# Editing a nanobody against an MmcQ/YjbR family protein

The target is an MmcQ/YjbR family DNA-binding protein from a Chloroflexota bacterium.

Target sequence: MTDRSNGHGPSDLAAAVELAVAGLDDVERREAESAVEFARAGRVFAVVEGQSASYRLTPAVARAALGTPDTTPSQRGSDWVTFRPLTLDRFALDRAIAWLESAWRKAAT

Starting nanobody, numbered sequentially along the chain: QVQLQESGGGLVQPGGSLRLSCAASGSTISKYLLGWYRQPPGKQREWVATINPNGRAIYADSVKGRFAISRDNAKNTVYLQMNDLKPEDTAVYYCNAYRLGVRSWGQGTQVTVSS

Folding the sequences together gives this model.
């Protein structure tokens, strides 16, 4: 039994983000009570919590992201977008990975 | 740019097994996200499995417990072990490599599950 999800588990997105982070350089991982934060050079750029992932994006990328399904503005700040897909299909997986990389690139500055 | 070539497809009876291989060339794959996708007849390509550089894997619900993705960085190859195959697994299977915004696809290998 290698499946860490019980079928419809709320953490499939979190697993995808954690999995994708391994391909990015210079990422600091910080566990908190209910969330995992990812930082680059001390700047938090992504957070997974429950069934959602939040990304710190440039204004242009954030606007584009908010035009797609299952996204909302974040209480973390005006440059943050929260993503909460119901299922992790091909399109949700692609967006989760792309926004993680975009956030990681932004965090370099 | 990495080039990918799938192999191991074929005709198999329901309940049978197949192991797909995807050989990479042009770049080492050790830092890549590697995946398998499939395109059933008349349908859109769908995600099957992804494995990261550390060997952790995630699966689409339709294949959990039946399929296993693995990688061998020394051989520059990714594998898909497919067990308990069903007619609905019939598809062209594509290998995929992703790193830093660049996604490369193989040519595909046909898997047919039929009596």
């Amino acid at each position: 039994m290698t499946d860490r999800s019980n079928g419809h588990g709320p953490s499939d997105l979190a697993a995808a983000v954690e999995l994708a982070v391994a391909g990015l350089d210079d990422v600091e991982r910080r566990e908190a009570e209910s969330a995992v934060e990812f930082a680059r050079a001390g700047r938090v750029f992504a957070v997974v919590e429950g069934q959602s992932a939040s990304y710190r994006l440039t204004p242009a990328v954030a606007r584009a992201a908010l035009g797609t399904p299952d996204t909302t503005p974040s209480q973390r700040g005006s440059d943050w977008v929260t993503f909460r897909p119901l299922t992790l299909d091909r399109f949700a997986l692609d967006r989760a990975i792309a926004w993680l990389e975009s956030a990681w690139r932004k965090a370099a500055t | 740019q990495v080039q990918l070539q799938e192999s191991g497809g074929g005709l198999v009876q329901p309940g049978g097994s197949l192991r797909l291989s995807c050989a990479a060339s042009g770049s080492t794959i050790s830092k890549y996200l590697l995946g398998w996708y499939r395109q059933p007849p008349g349908k859109q390509r769908e995600w099957v499995a992804t494995i990261n550089p550390n060997g952790r894997a995630i699966y689409a619900d339709s294949v959990k417990g039946r399929f296993a993705i693995s990688r061998d960085n020394a051989k520059n190859t990714v594998y898909l072990q497919m067990n308990d195959l069903k007619p609905e697994d019939t598809a062209v299977y594509y290998c995929n490599a992703y790193r830093l915004g660049v996604r490369s696809w193989g040519q595909g290998t046909q898997v047919t599950v039929s009596s």

All structures and binding outcomes here were computed, and none was measured.

Trial 1. V102E was expected to improve binding over the starting design. Neither valine nor glutamate at this CDR3 position touched the target steadily, so the contacts did not explain the gain. The variant became the baseline, the design that the next edits were built on and compared with.

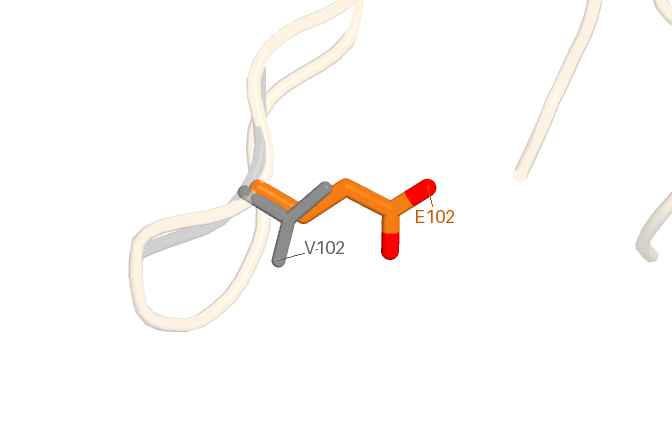
V102E, with no target residue near enough to draw; close-ups show the old side chain in gray, the new one in orange and target residues in blue. Here and below, any dashes link polar atoms that lie close in one sampled model; the discussion ignores those that don't recur across predictions.

Trial 2. The G101S variant was predicted to bind about as well as the baseline. In CDR3, serine kept glycine's backbone hydrogen bond to target Glu101 and added another to the same residue, while binder Leu33 gained packing on target Leu19. A small polar side chain apparently fitted without adding much, so glycine stayed.

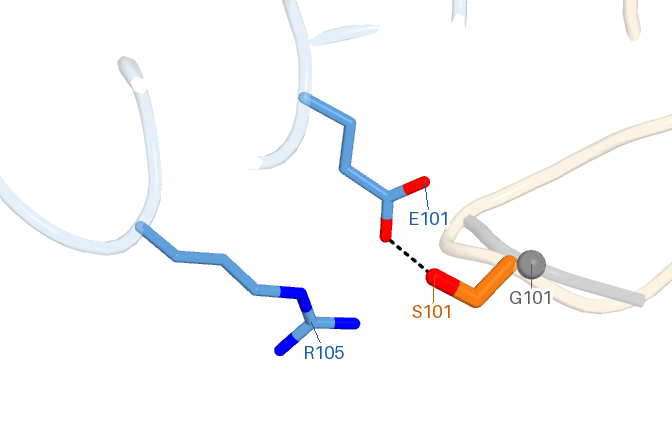
G101S beside target Glu101 and Arg105.

Trial 3. Y98F sharply reduced predicted binding. Tyr98 in CDR3 had packed against target Ile97 and Glu101 and hydrogen-bonded to Glu101, whereas the phenylalanine variant could not be placed reliably on the target. The two side chains differ only by a hydroxyl, which suggested that the hydrogen bond mattered. Tyrosine was kept.

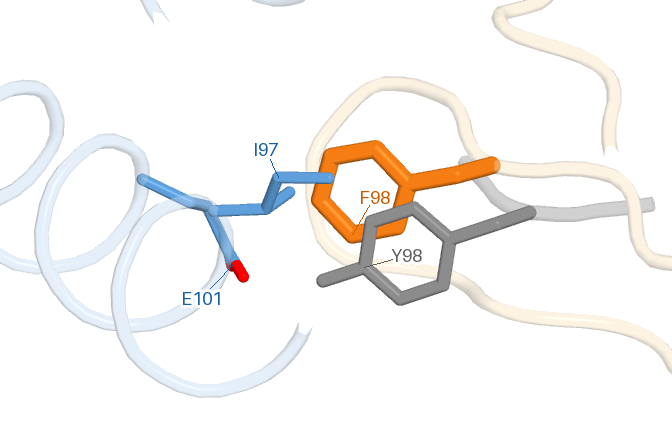
Y98F beside target Ile97 and Glu101.

Trial 4. With L33D, the modelled association seemed to deteriorate greatly. Leu33 in CDR1 had rested against target Ala20 and Ile97, and with aspartate no trustworthy binding arrangement emerged. A short, charged side chain was probably a poor match for this hydrophobic helical surface. The edit was dropped.

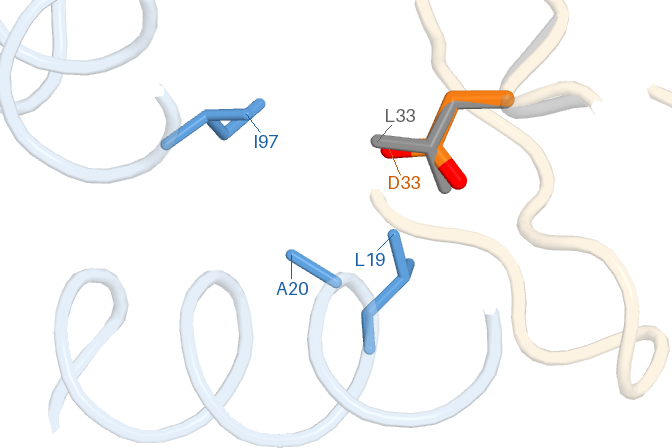
L33D, laid onto the baseline's pose, with target Leu19, Ala20 and Ile97.

Trial 5. K31R was expected to strengthen binding. Lys31 in CDR1 had formed a salt bridge with Asp25, on a target loop, in the starting design, but made no steady contact in the baseline. Arginine restored the bridge, perhaps because its longer reach and broad guanidinium group engaged the carboxylate more readily. The baseline became V102E+K31R.

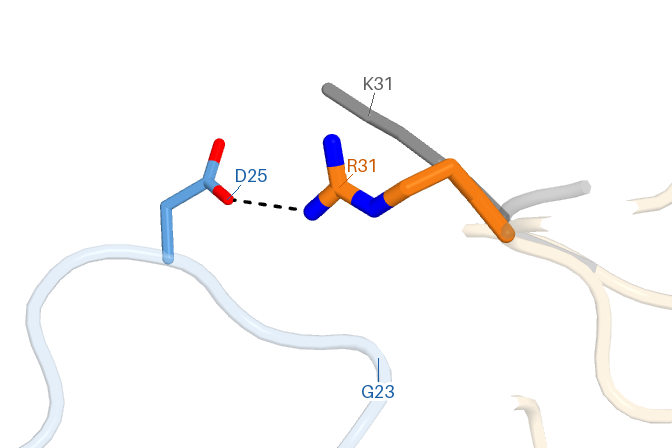
K31R beside target Gly23 and Asp25.

Trial 6. The Y98N variant was little different from the baseline in computed binding. Asparagine gave up tyrosine's packing but kept a hydrogen bond to target Glu101. Elsewhere, the binder gained contacts with the target's Gly23–Asp25 stretch and lost those with Ala15 and Asp94. Set beside Y98F, this suggested that a hydrogen bond donor mattered more than a ring, although the shifted contacts may have compensated. Tyr98 stayed.

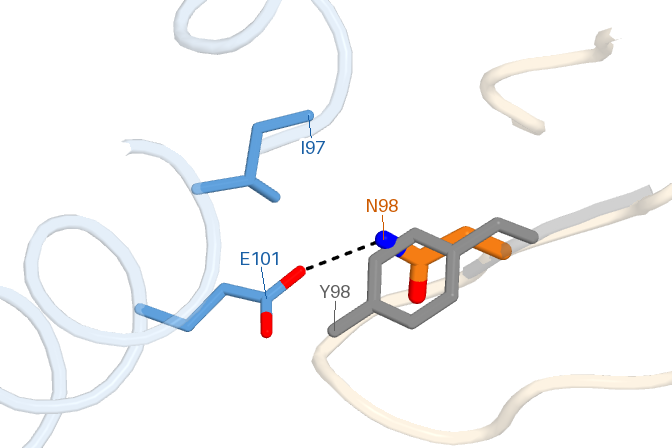
Y98N beside target Ile97 and Glu101.

Trial 7. G101V lowered predicted binding by a large margin. Glycine had only grazed target Glu101 in this baseline, and the valine variant made a backbone hydrogen bond to it. However, binder Arg99 lost its hydrogen bond to the backbone of target Gly23. Valine's branched side chain may have distorted CDR3 in a way that serine had not. Glycine was retained.

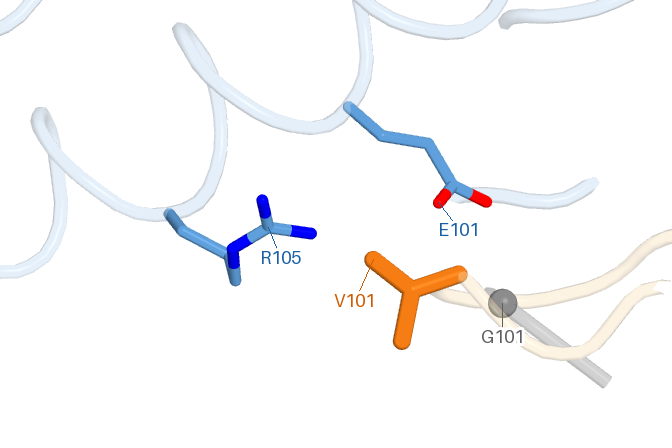
G101V beside target Glu101 and Arg105.

Trial 8. With L33I, the association seemed to weaken markedly in the prediction. Leucine had packed on target Leu19, Ala20 and Ile97, while isoleucine reached only the first two. Binder Arg45 and Thr50 picked up packing on target Arg90 and Leu19, respectively, but the bond from binder Arg99 to target Gly23 disappeared again. Since the two side chains are isomers, shape evidently mattered as well as hydrophobicity. Leucine stayed.

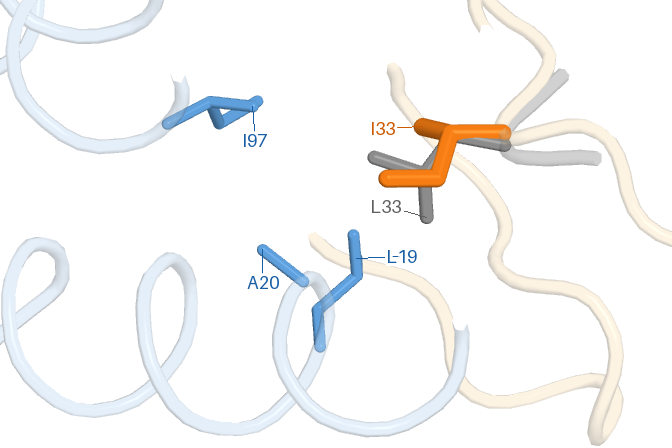
L33I beside target Leu19, Ala20 and Ile97.

Trial 9. R31Y was expected to weaken binding severely. Arginine had paired with target Asp25, and the tyrosine variant found no dependable position on the target. A neutral aromatic ring cannot form that salt bridge, which plausibly contributed to the loss. Arg31 was kept.

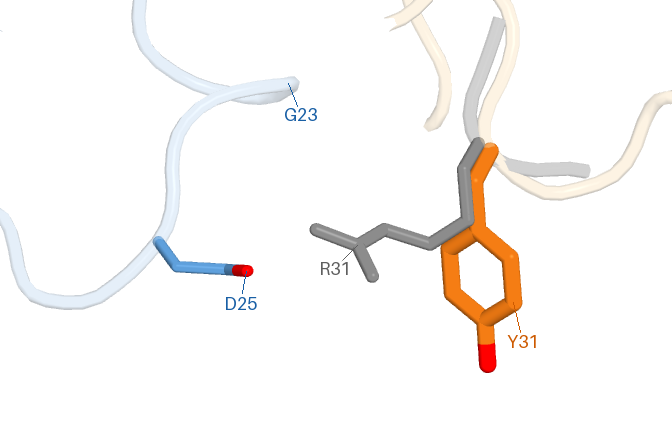
R31Y, laid onto the baseline's pose, with target Gly23 and Asp25.

Trial 10. The N52W variant was a far weaker predicted binder than the baseline. Asn52 in CDR2 had packed on target Leu19 and hydrogen-bonded to its backbone, but with tryptophan the placement of the binder became uncertain. The bulky indole was probably too large for a site so close to the target helix. The edit was discarded.

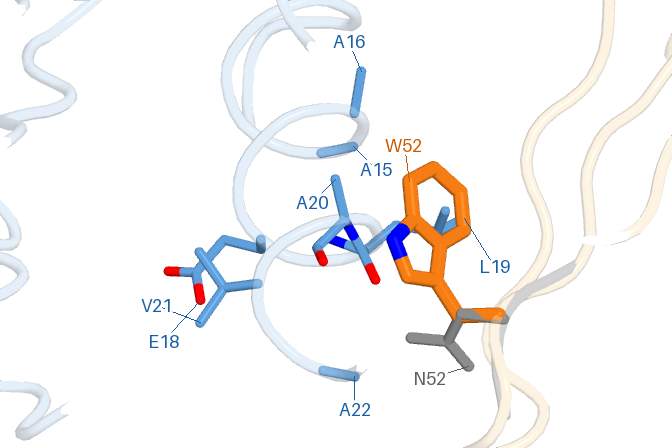
N52W, laid onto the baseline's pose, with target Ala15, Ala16 and Glu18 through Ala22.

Trial 11. N54R did essentially nothing to predicted binding. Asn54 in CDR2 had just brushed target Ala22. Arginine packed against it, and binder Leu100 gained packing on target Glu101. The new charge found no partner, and the position appeared to be a tolerant edge of the interface. Asparagine remained.

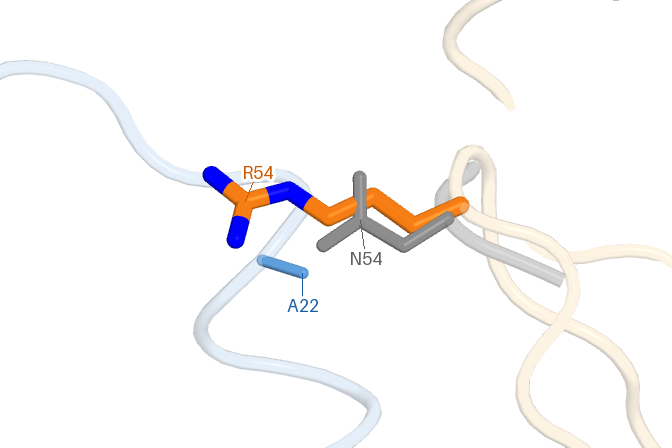
N54R beside target Ala22.

Trial 12. With P53G, the modelled association seemed to improve. Pro53 in CDR2 had made only marginal contact with target Ala22 and Gly23, and glycine made no steady contact. Binder Leu100 gained packing on target Glu101, but that had also happened with N54R, without benefit. Removing proline's rigid ring may have let the loop settle, though the contacts left the cause open. The baseline became V102E+K31R+P53G.

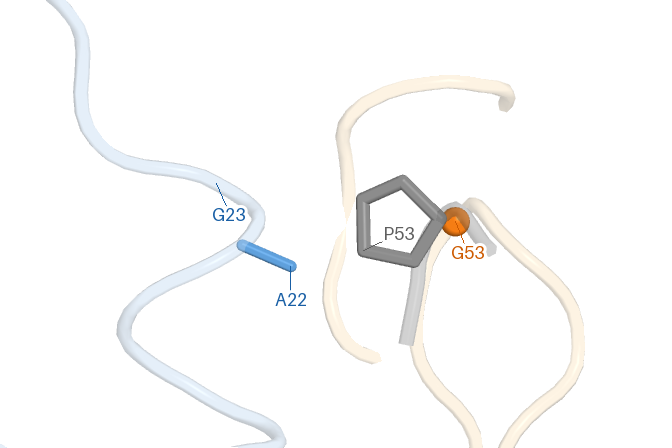
P53G beside target Ala22 and Gly23.

Trial 13. R31H was expected to weaken binding. Histidine, shorter than arginine and mostly uncharged at neutral pH, lost the salt bridge to target Asp25 and made no lasting contact. Binder Arg99 also let go of target Gly23. Together with the lysine and tyrosine results, this pointed to a need for both charge and reach. Arginine stayed.

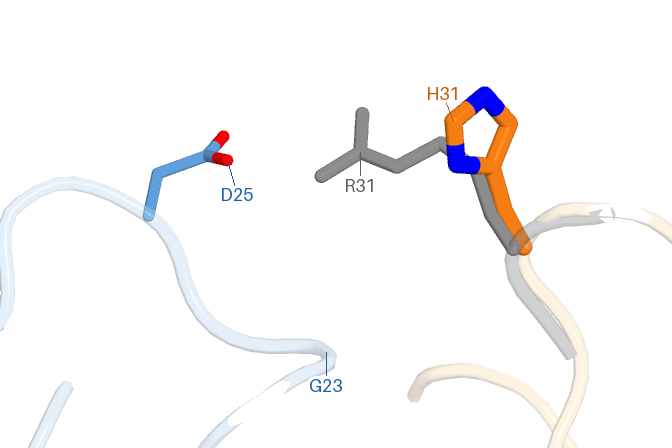
R31H beside target Gly23 and Asp25.

Trial 14. The G101D variant was predicted to bind much more weakly than the baseline. Where glycine had scarcely met the target, aspartate formed a salt bridge with target Arg105 but also sat near the negative charge of target Glu101. Binder Tyr98 lost its packing on that glutamate. Repulsion and disturbed packing likely outweighed the new bridge, and the edit was dropped.

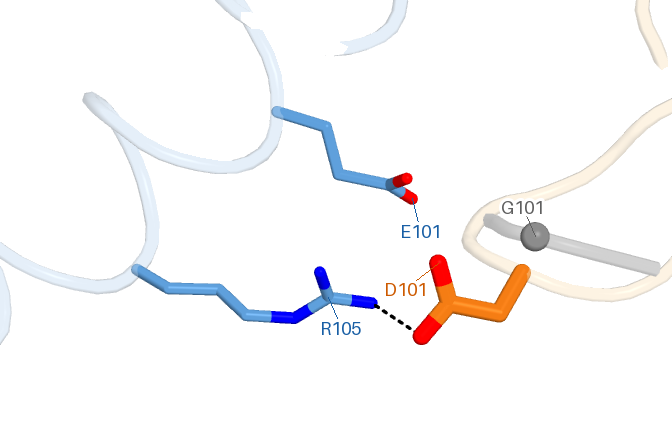
G101D beside target Glu101 and Arg105.

Trial 15. R99S cut computed binding steeply. Arg99 in CDR3 had hydrogen-bonded to the backbone of target Gly23, and serine, presumably too short, held no steady contact. The same bond had vanished with G101V, L33I and R31H, all predicted to be weaker, which supported a role in anchoring the binder. Arg99 was retained.

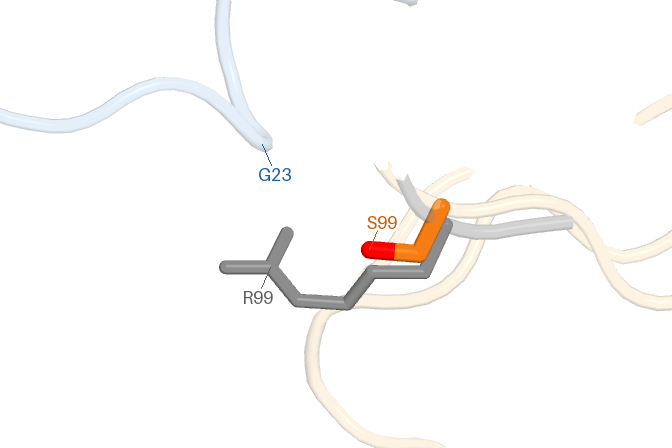
R99S beside target Gly23.

Trial 16. With R103K, the predicted association seemed to hold. Both side chains formed a salt bridge from CDR3 to Asp94 on a target helix. Unlike position 31, this site appeared to accept either basic residue. The baseline was unchanged.

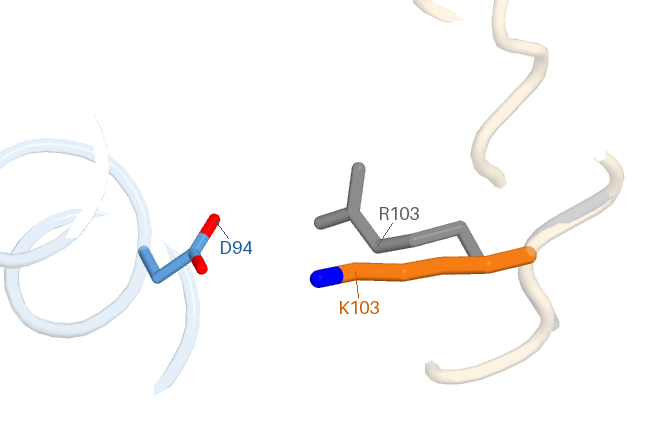
R103K beside target Asp94.

Trial 17. L33K was expected to weaken binding drastically. Leucine had packed on target Leu19 and Ala20, and the lysine variant yielded no credible docked arrangement. As with aspartate, a charge was probably costly against this nonpolar patch. Leucine was kept.

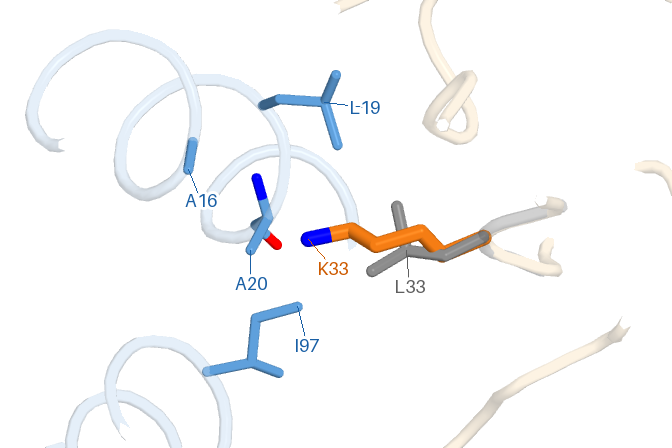
L33K, laid onto the baseline's pose, with target Ala16, Leu19, Ala20 and Ile97.

The best design overall was V102E+K31R+P53G, which had a confidently modelled interface and was predicted to bind far better than the starting nanobody.

Final sequence: QVQLQESGGGLVQPGGSLRLSCAASGSTISRYLLGWYRQPPGKQREWVATINGNGRAIYADSVKGRFAISRDNAKNTVYLQMNDLKPEDTAVYYCNAYRLGERSWGQGTQVTVSS

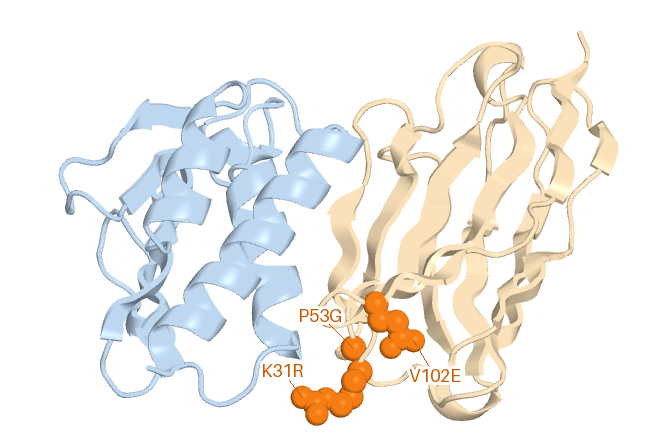
The final complex, with the target in pale blue, the binder in pale orange and the side chains that differ from the start as orange spheres.

Against this target, the predictions favored leucine at binder position 33, covering target Leu19 and Ala20, with the compact, polar Asn52 bonded to the backbone of Leu19. At the adjacent target loop they favored two binder arginines, Arg31 for Asp25 and Arg99 for the backbone of Gly23. Binder position 98 appeared to need a hydrogen bond donor for target Glu101, either tyrosine or asparagine, while position 103 accepted arginine or lysine opposite target Asp94. Binder position 101 did best with glycine or serine. Gly53 and Glu102 were favored too, although neither contacted the target steadily.

The remaining contacts were not tested by edits. Binder Tyr37, Arg45 and Trp47 met the target's Leu88, Arg90 and Leu93 patch, Ile58 lay against target Ala15, Ala16 and Leu19, and Leu100 against target Glu101. Binder Lys64 paired with target Asp12, with the like-charged binder Asp61 nearby.

On the binder, the predictions argued against a charge or even isoleucine at position 33, a bulky ring at 52, phenylalanine at 98, a branched or acidic side chain at 101, and giving up the arginine at 31 or 99.